An acidic, largely helical surface poses a chemical problem: its carboxylates are well hydrated, and a binder must repay the water it displaces with well-placed partners while also fitting the few nonpolar side chains among them. The surface here belongs to diphthamide biosynthesis protein 3 from diatoms (Bacillariophyta), and the binder is an antibody Fv.

Target sequence: MSIYEEIEIEDMTFDPDELIYTYPCPCGDKFRITLEELWDGEDIAKCPSCTLRIAVIFDEEDLPELPPDEDEEEEEEPAEELQTKMQTLKESNRIKQATIQVAALFVQLELLQTMLFQHLVERWTTNCRGTRQ

Starting binder: VH: EVQLVESGGGLVQPGGSLRLSCAASGFKSRSGKMHWVRQAPGKGLEWVASIWLTTGDESYADSVKGRFTISADTSKNTAYLQMNSLRAEDTAVYYCARQRFVKIPSGSVGRIDYWGQGTLVTVSS VL: DIQMTQSPSSLSASVGDRVTITCRASQSISNKLAWYQQKPGKAPKLLIYSASILASGVPSRFSGSRSGTDFTLTISSLQPEDFATYYCQQQFKSPSTFGQGTKVEIK

The two are predicted to dock like this:
């Protein structure tokens, strides 16, 4: 299944009530993709009346924000949420440093395992060959 | 209170069919994405299928493509999984789950924070 | 399909220990990774989403991080209620895929 055309999101029509981007299809209907689909990483708009598809070109940073979810409005308080986000960002930086150290340790462990195996092989072969002296 | 309840599991012979239901209650929004995730006995989680509630756009794992069909009836707040041509390897607990979007500093992100209790499907001769 | 390689497959630790579980993606998935906790006979429970953001009601001893395609779940001080199986999941590209799971046992 191939892409009929690649379209910049700026050339699509946005319906702010339905949160849907549309673009005219040769069949007479419209390609569509929702704002939710775009935020979830989808980039293929489909026509409901035919099998044509378009690729939507966009940067996530340029997408409009999703409006508040009615269910989400009951979860968190803004002040606590801001403080939590600040703490999460601080923890993310600390975790990034720790993750780099863990990844480095993992690489070192793999290298040590490789070097140990090579050392054992070399010791085995040296013992077999070097016993004459 | 938000709740997902699966039903329709049971014992079926290979080649048979079953239809699972996932009844949702307490959700104000009718948007988002519904998922089916299964877990074979003693095994890990496997994503099976998902559907976008607004558009009806479907996605399937390769292991179930052509055999399973996900659907949703938003007027009943219920998602379905029609399972045909069942095989022994389809034996699992089937969970339905709902993905919602939350705001973060870099935009919006989906998270799957509501899960049903699961319904057992056993495919055995 | 994106493969999620989770390690270790199991571990034993004592209450108070720092526990680290890793997940490696077979390709870039940005930060679109979630961590789940599952206890026997129960549905999975979301712990972490977007690689590092704690879900509501999850204790602060849980944290997540990303380095490239390597993702880490850390429990800073293991508690008896943390005895469970942990899964990562990528939500970057269909089909969504899970790691094989890590069973955490208390010594």
């Amino acid at each position: 299944m191939s892409i009929y055309e690649e379209i910049e999101i700026e050339d699509m029509t946005f319906d702010p009530d339905e949160l849907i981007y549309t673009y005219p299809c040769p069949c007479g209907d419209k390609f569509r993709i929702t704002l939710e689909e775009l935020w979830d990483g989808e980039d293929i708009a489909k026509c409901p009346s035919c099998t044509l598809r378009i690729a939507v070109i966009f940067d996530e940073e340029d997408l409009p924000e999703l409006p508040p979810d009615e269910d989400e409005e009951e979860e968190e308080e803004p002040a606590e949420e801001l403080q939590t986000k600040m703490q999460t960002l601080k923890e993310s930086n600390r975790i990034k440093q720790a993750t780099i150290q863990v990844a480095a340790l993992f690489v070192q462990l793999e290298l040590l395992q490789t070097m140990l195996f090579q050392h054992l092989v070399e010791r085995w072969t040296t013992n077999c060959r070097g016993t004459r002296q | 209170e938000v709740q997902l309840v699966e039903s329709g599991g049971g014992l079926v012979q290979p080649g048979g069919s079953l239809r699972l239901s996932c009844a949702a209650s307490g959700f104000k929004s009718r948007s988002g994405k519904m998922h089916w995730v299964r877990q074979a006995p003693g095994k890990g989680l496997e994503w099976v299928a998902s559907i976008w509630l607004t558009t009806g756009d479907e996605s399937y794992a390769d292991s179930v493509k052509g055999r399973f069909t996900i659907s949703a009836d938003t007027s009943k707040n219920t998602a379905y999984l029609q399972m045909n041509s069942l095989r022994a390897e389809d034996t699992a607990v089937y969970y339905c789950a709902r993905q919602r979007f939350v705001k973060i500093p870099s935009g919006s992100v989906g998270r799957i924070d509501y899960w049903g209790q699961g319904t057992l499907v056993t495919v055995s001769s | 399909d994106i493969q999620m390689t989770q390690s270790p497959s199991s571990l034993s630790a004592s209450v108070g220990d720092r526990v680290t579980i890793t997940c490696r993606a077979s390709q870039s998935i940005s930060n679109k990774l979630a961590w789940y906790q599952q206890k026997p006979g129960k549905a999975p429970k979301l712990l972490i989403y977007s690689a590092s953001i704690l879900a509501s009601g999850v204790p602060s001893r849980f944290s997540g991080s990303r380095s490239g395609t390597d993702f880490t779940l850390t429990i800073s001080s293991l508690q008896p209620e943390d005895f469970a199986t942990y899964y990562c999941q990528q939500q970057f590209k269909s089909p969504s895929t899970f790691g094989q799971g890590t069973k955490v046992e208390i010594k």

Every structure and binding effect described here is computed rather than measured. Antibody residues are numbered sequentially along each chain. Each step applies replacements to the parent, the best design so far, and is compared with it.

## Step 1: Two serines and an alanine

If the binder undergoes heavy-chain serine 31 to glycine and serine 108 to histidine, with light-chain alanine 55 to glutamine, its complex is predicted to form more readily. In CDR-H3, Ser108 rests against target Trp39 and Leu66. His108 keeps both contacts and hydrogen-bonds to target Glu65 and the Leu66 backbone, so its polar ring plausibly helps. Gly31 gives up a hydrogen bond to target Glu36, and light-chain Gln55 makes no lasting contact. This variant becomes the parent.

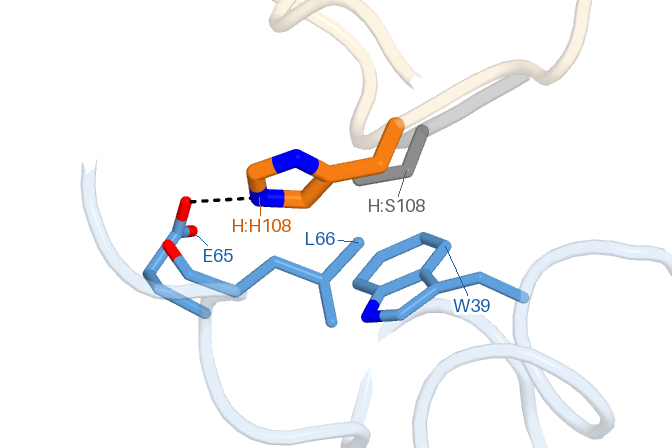
Heavy-chain serine 108 to histidine beside target Trp39, Glu65 and Leu66, with the old binder overlaid on the new pose, the old side chain gray, the new orange and target residues blue. Only one of the repeated predictions is pictured each time, with dashes for its possible hydrogen bonds; the text counts only contacts that most of the models share.

## Step 2: Three lysines

Changing heavy-chain phenylalanine 27, glycine 32 and aspartate 57 to lysine appears inconsequential for predicted binding. In CDR-H2, Asp57 sits near the like-charged target Glu37, whereas Lys57 forms a salt bridge with target Glu42. Lys27 meets target Glu74, but Lys32 loses glycine's backbone hydrogen bond to target Glu36, and neighbouring CDR-H1 bonds lapse. Gains and losses may cancel, and the parent stays.

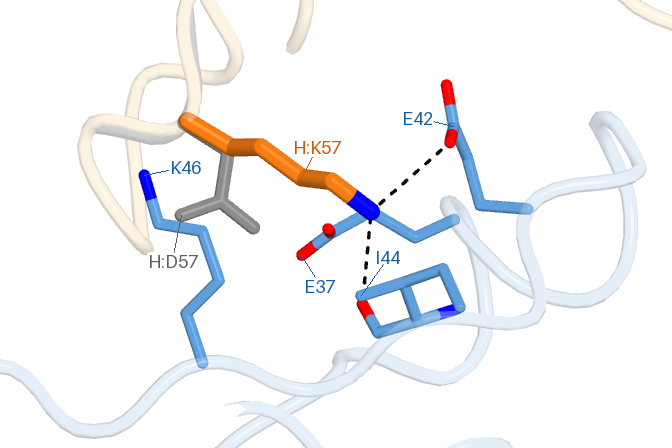
Heavy-chain aspartate 57 to lysine near target Glu37, Glu42, Ile44 and Lys46, with the old binder overlaid on the new pose.

## Step 3: CDR-H3 and CDR-L1

Against the parent, heavy-chain phenylalanine 101 to isoleucine and arginine 111 to lysine, with light-chain lysine 32 to arginine, are predicted to make a better binder. Ile101 retains packing against target Glu36, Asp40 and Leu66 but releases Trp39, while Lys111 preserves a salt bridge to target Glu72. Light-chain Lys32 bonds only to the target's Asp40 backbone; Arg32 adds the Trp39 backbone and a salt bridge to Glu60. Its multiple hydrogen-bond donors may suit this helix end. All three replacements carry forward.

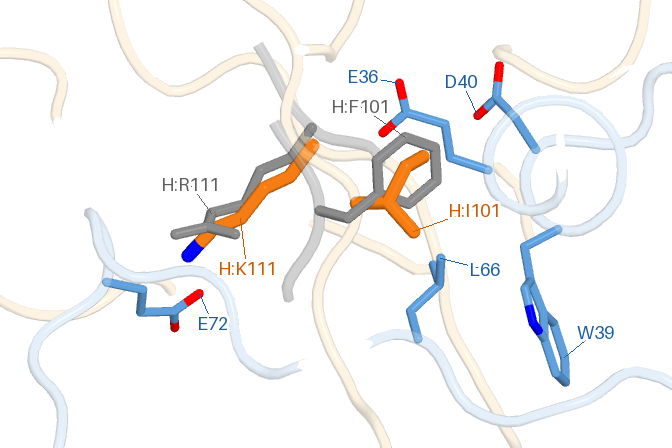
Heavy-chain phenylalanine 101 to isoleucine and arginine 111 to lysine, with target Glu36, Trp39, Asp40, Leu66 and Glu72.

## Step 4: Positions 52, 107 and 108

Upon heavy-chain tryptophan 52 to arginine, glycine 107 to phenylalanine and histidine 108 to isoleucine, the complex is expected to form far less readily. No reliable pose emerges, so the new contacts are unknown. In the parent, Trp52 in CDR-H2 covers target Glu36, Glu37, Asp40 and Glu42, hydrogen-bonding to the last. Removing both this ring and that of His108 may cost two anchors at once.

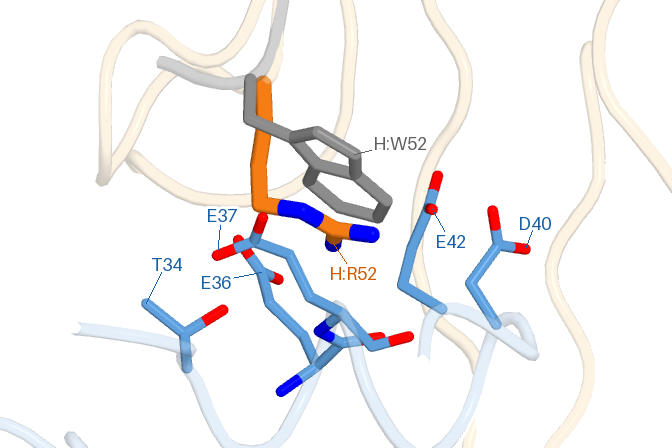
Heavy-chain tryptophan 52 to arginine, overlaid on the parent's pose near target Glu36, Glu37, Asp40 and Glu42.

## Step 5: Three smaller side chains

Modelled here are heavy-chain tryptophan 52 to glutamine, arginine 100 to valine and tyrosine 114 to valine, which appear to impair binding severely. Gln52 only grazes the helix that tryptophan covers. Val100 loses arginine's salt bridges to target Asp69 and Glu72, and Val114 loses a marginal contact with target Asp71. Nothing evident compensates, and the parent remains.

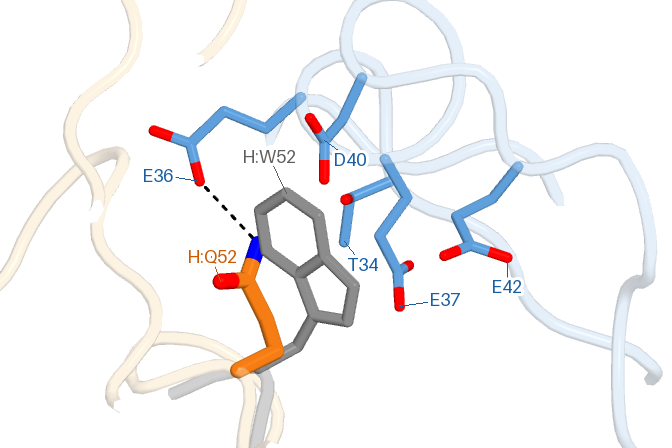
Heavy-chain tryptophan 52 to glutamine, with target Thr34, Glu36, Glu37, Asp40 and Glu42.

## Step 6: Positions 55 and 110

If the binder undergoes heavy-chain threonine 55 to tryptophan and glycine 110 to asparagine, its complex is predicted to form far less readily. The parent's Thr55 hydrogen-bonds to target Glu37 and, through its backbone, to target Arg32, while Gly110 just brushes target Asp40. Either larger side chain might crowd the interface, but without a dependable pose this is conjecture.

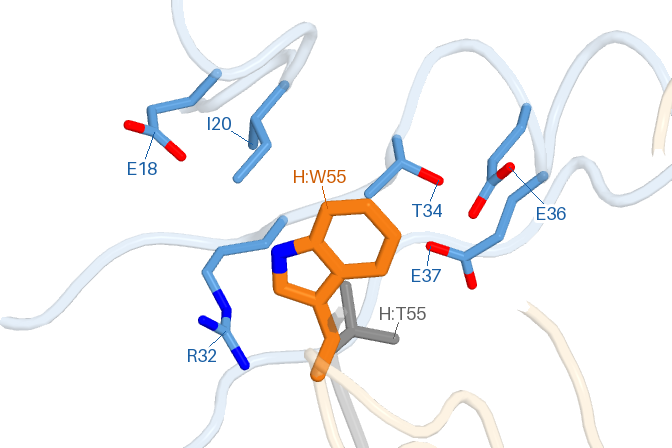
Heavy-chain threonine 55 to tryptophan, overlaid on the parent's pose near target Ile20, Arg32, Thr34 and Glu37.

## Step 7: Two hydroxyl groups

Heavy-chain phenylalanine 27 to tyrosine with histidine 108 to serine appears strongly detrimental to predicted binding. Tyr27 lies against target Asp71 as phenylalanine does. Ser108 keeps target Trp39 but loses Leu66 and both of histidine's hydrogen bonds, and heavy-chain Lys33 parts from target Glu42. The shorter side chain at 108 is the likelier cause, though it is not tested alone.

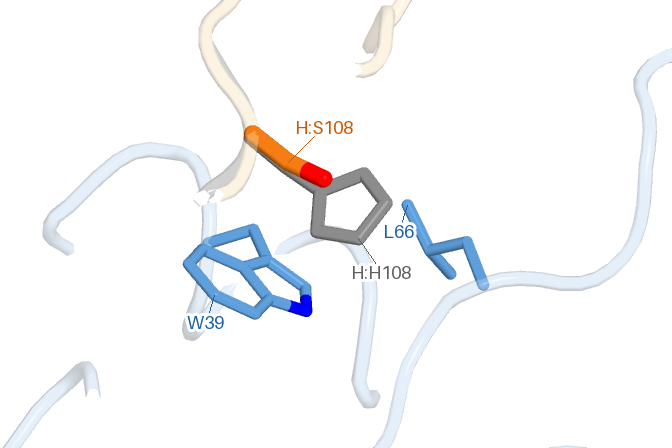
Heavy-chain histidine 108 to serine beside target Trp39 and Leu66, with the old binder overlaid on the new pose.

## Step 8: Positions 55, 57 and 99

Against the parent, heavy-chain threonine 55 to glutamine, aspartate 57 to tyrosine and glutamine 99 to asparagine are predicted to leave a much poorer binder. Gln55 keeps the bond to target Glu37 and reaches Ile20 and Thr34, but the backbone bond to Arg32 disappears. Tyr57 gains contact with target Lys46. Asn99, one methylene shorter, loses its hydrogen bond to target Asp40. The new peripheral packing seemingly cannot repay these polar losses.

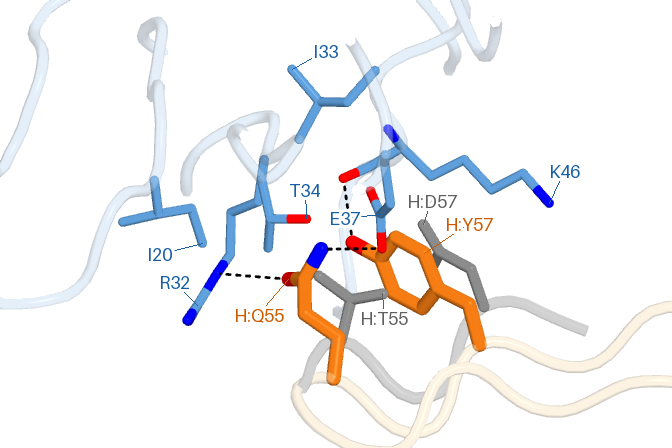
Heavy-chain threonine 55 to glutamine and aspartate 57 to tyrosine, with target Ile20, Arg32, Thr34, Glu37 and Lys46.

## Step 9: Positions 52 and 100

Upon heavy-chain tryptophan 52 to tyrosine and arginine 100 to threonine, the complex is expected to form about as readily. Tyr52 releases target Glu36 but covers Glu37, Asp40 and Glu42, hydrogen-bonding to the last two. A ring bearing a donor thus seems an adequate substitute. Thr100 forfeits the salt bridges to target Asp69 and Glu72, suggesting that they are dispensable. The parent is retained.

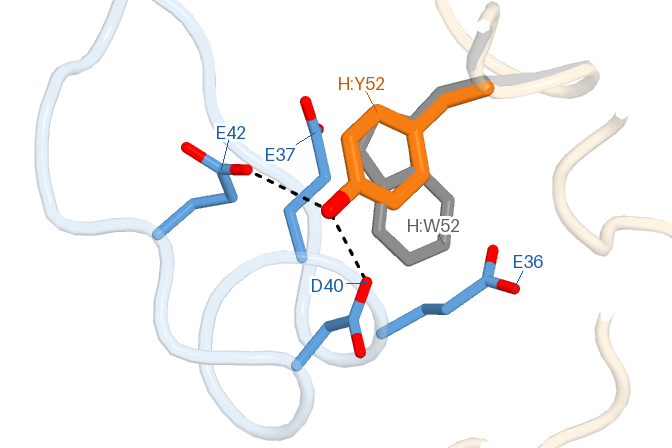
Heavy-chain tryptophan 52 to tyrosine near target Glu36, Glu37, Asp40 and Glu42, with the old binder overlaid on the new pose.

## Step 10: Arginine and methionine

The modelled replacements are heavy-chain tryptophan 52 to arginine and histidine 108 to methionine, and they appear to impair binding greatly. Arg52 forms salt bridges with target Glu36, Asp40 and Glu42, but the pose shifts and nearby CDR-H2 residues release target Thr34 and Arg32. Met108 preserves histidine's packing without its hydrogen bonds. Charge pairing alone seems insufficient, perhaps because burying charges is costly.

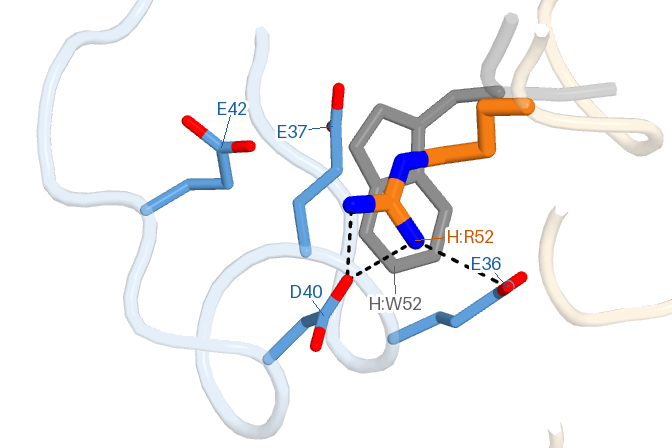
Heavy-chain tryptophan 52 to arginine, with target Glu36, Glu37, Asp40 and Glu42.

## Step 11: Larger side chains in CDR-H3

If the binder undergoes heavy-chain isoleucine 101 to tyrosine, valine 102 to tryptophan and glycine 107 to arginine, its complex is predicted to form far less readily. Tyr101 hydrogen-bonds to target Glu36 and Asp40 but abandons Leu66. Trp102 gains target Pro68 and Asp69, while Arg107 finds no steady partner. Heavy-chain Lys33 and Trp52 both lose target Glu42, so the added bulk may disturb the centre of the interface.

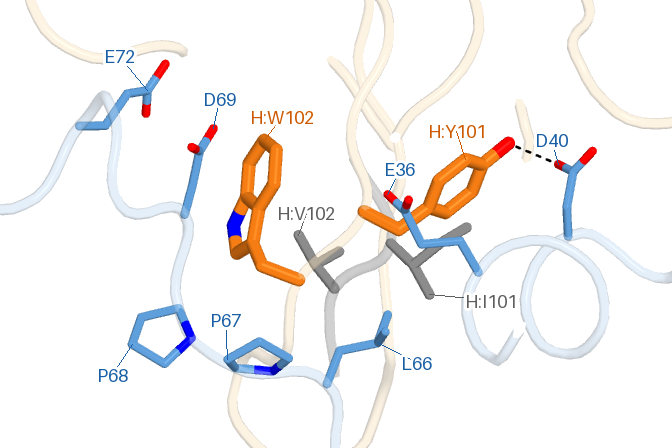
Heavy-chain isoleucine 101 to tyrosine and valine 102 to tryptophan, with target Glu36, Asp40, Leu66, Pro68 and Asp69.

## Step 12: Three nonpolar side chains

Heavy-chain arginine 30 to alanine, tryptophan 52 to methionine and threonine 55 to valine appear highly detrimental to predicted binding. No trustworthy pose results. Arg30 has no steady contact to lose, but methionine and valine lack the donors with which Trp52 and Thr55 engage target Glu42 and Glu37. Those carboxylates may be left unsatisfied.

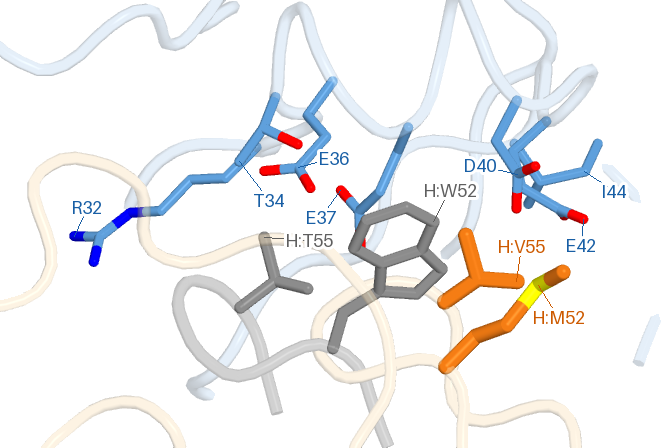
Heavy-chain tryptophan 52 to methionine and threonine 55 to valine, with target Arg32, Glu36, Glu37, Asp40 and Glu42.

## Step 13: Moving a positive charge

Against the parent, heavy-chain lysine 33 to asparagine and isoleucine 101 to lysine are predicted to leave a far poorer binder. The complex cannot be placed with confidence. Asparagine cannot reproduce the salt bridges from Lys33 in CDR-H1 to target Asp40 and Glu42, and Lys101 puts a charge where isoleucine meets the nonpolar target Leu66. Either could be responsible.

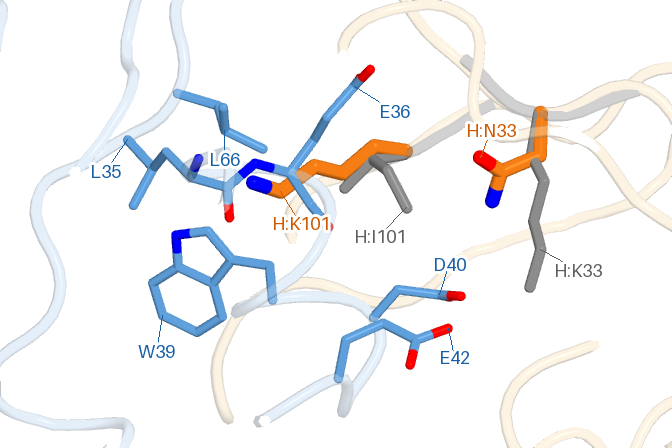
Heavy-chain isoleucine 101 to lysine and lysine 33 to asparagine, overlaid on the parent's pose near target Glu36, Asp40, Glu42 and Leu66.

## Step 14: Positions 31 and 54

Upon heavy-chain glycine 31 to arginine and threonine 54 to isoleucine, the complex is expected to form more readily. Gly31 scarcely reaches target Glu36, whereas Arg31 lies along Glu36, Leu66 and Asp69 and hydrogen-bonds to the backbone of Pro67 and Pro68. Ile54 keeps threonine's contact with target Thr34. Arginine's reach into the target loop plausibly helps, although the replacements are not separated. This variant becomes the parent.

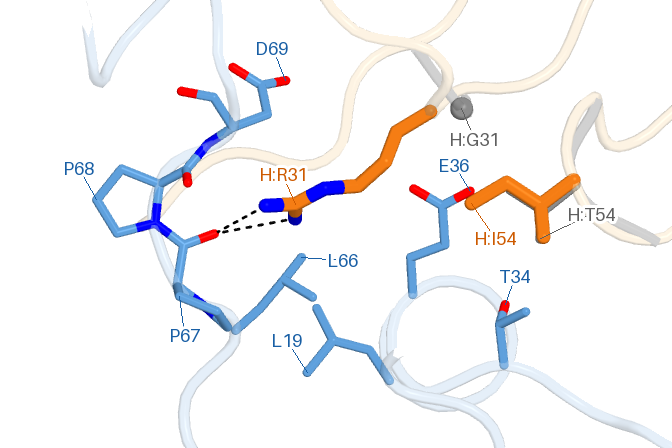
Heavy-chain glycine 31 to arginine and threonine 54 to isoleucine near target Thr34, Glu36, Leu66, Pro67, Pro68 and Asp69, with the old binder overlaid on the new pose.

## Step 15: Positions 27 and 52

Modelled in this case are heavy-chain phenylalanine 27 to threonine and tryptophan 52 to phenylalanine, which appear to impair binding. Thr27 turns a faint contact with target Asp71 into a hydrogen bond. Phe52 keeps most of the ring packing but loses target Glu36 and the hydrogen bond to Glu42, which heavy-chain Lys33 also releases. The missing donor may matter, and the parent stays.

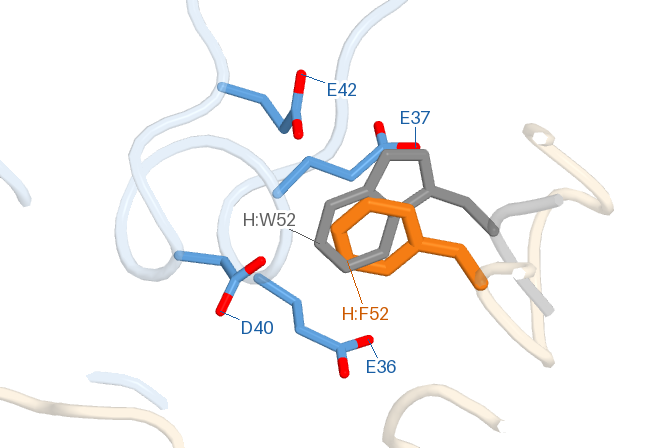
Heavy-chain tryptophan 52 to phenylalanine, with target Glu36, Glu37, Asp40 and Glu42.

## What this target wants

The best design comes from step 14 and includes the replacements of steps 1 and 3. It is predicted to bind far better than the starting Fv, with a confidently modelled interface.

Final binder: VH: EVQLVESGGGLVQPGGSLRLSCAASGFKSRRGKMHWVRQAPGKGLEWVASIWLITGDESYADSVKGRFTISADTSKNTAYLQMNSLRAEDTAVYYCARQRIVKIPSGHVGKIDYWGQGTLVTVSS VL: DIQMTQSPSSLSASVGDRVTITCRASQSISNRLAWYQQKPGKAPKLLIYSASILQSGVPSRFSGSRSGTDFTLTISSLQPEDFATYYCQQQFKSPSTFGQGTKVEIK

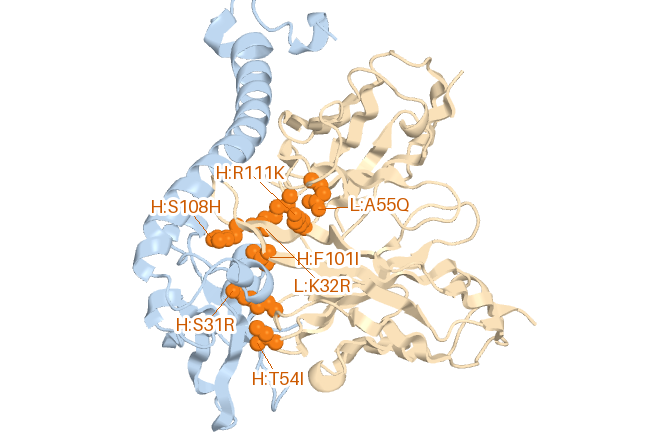
The final complex, with the target pale blue, the binder pale orange and side chains that differ from the start as orange spheres.

Because the replacements come in groups, preferences at single positions are inferences. Over the target's Glu36 to Glu42 stretch, the predictions favor an aromatic hydrogen-bond donor at heavy-chain 52, tryptophan or possibly tyrosine, supported by heavy-chain Lys33, Gln99 and the small, polar Thr55. Around target Trp39 and Leu66, they favor nonpolar heavy-chain Ile101 and heavy-chain His108, which both packs and hydrogen-bonds. Arginines at heavy-chain 31 and light-chain 32 suit places where they can reach the target's backbone.

The predictions disfavor nonaromatic residues at heavy-chain 52, removal of the donors at 55 and 108, and extra bulk at 55 or across CDR-H3. They also give little reward for simply adding positive charge, favoring instead side chains that combine close packing with well-placed hydrogen bonds.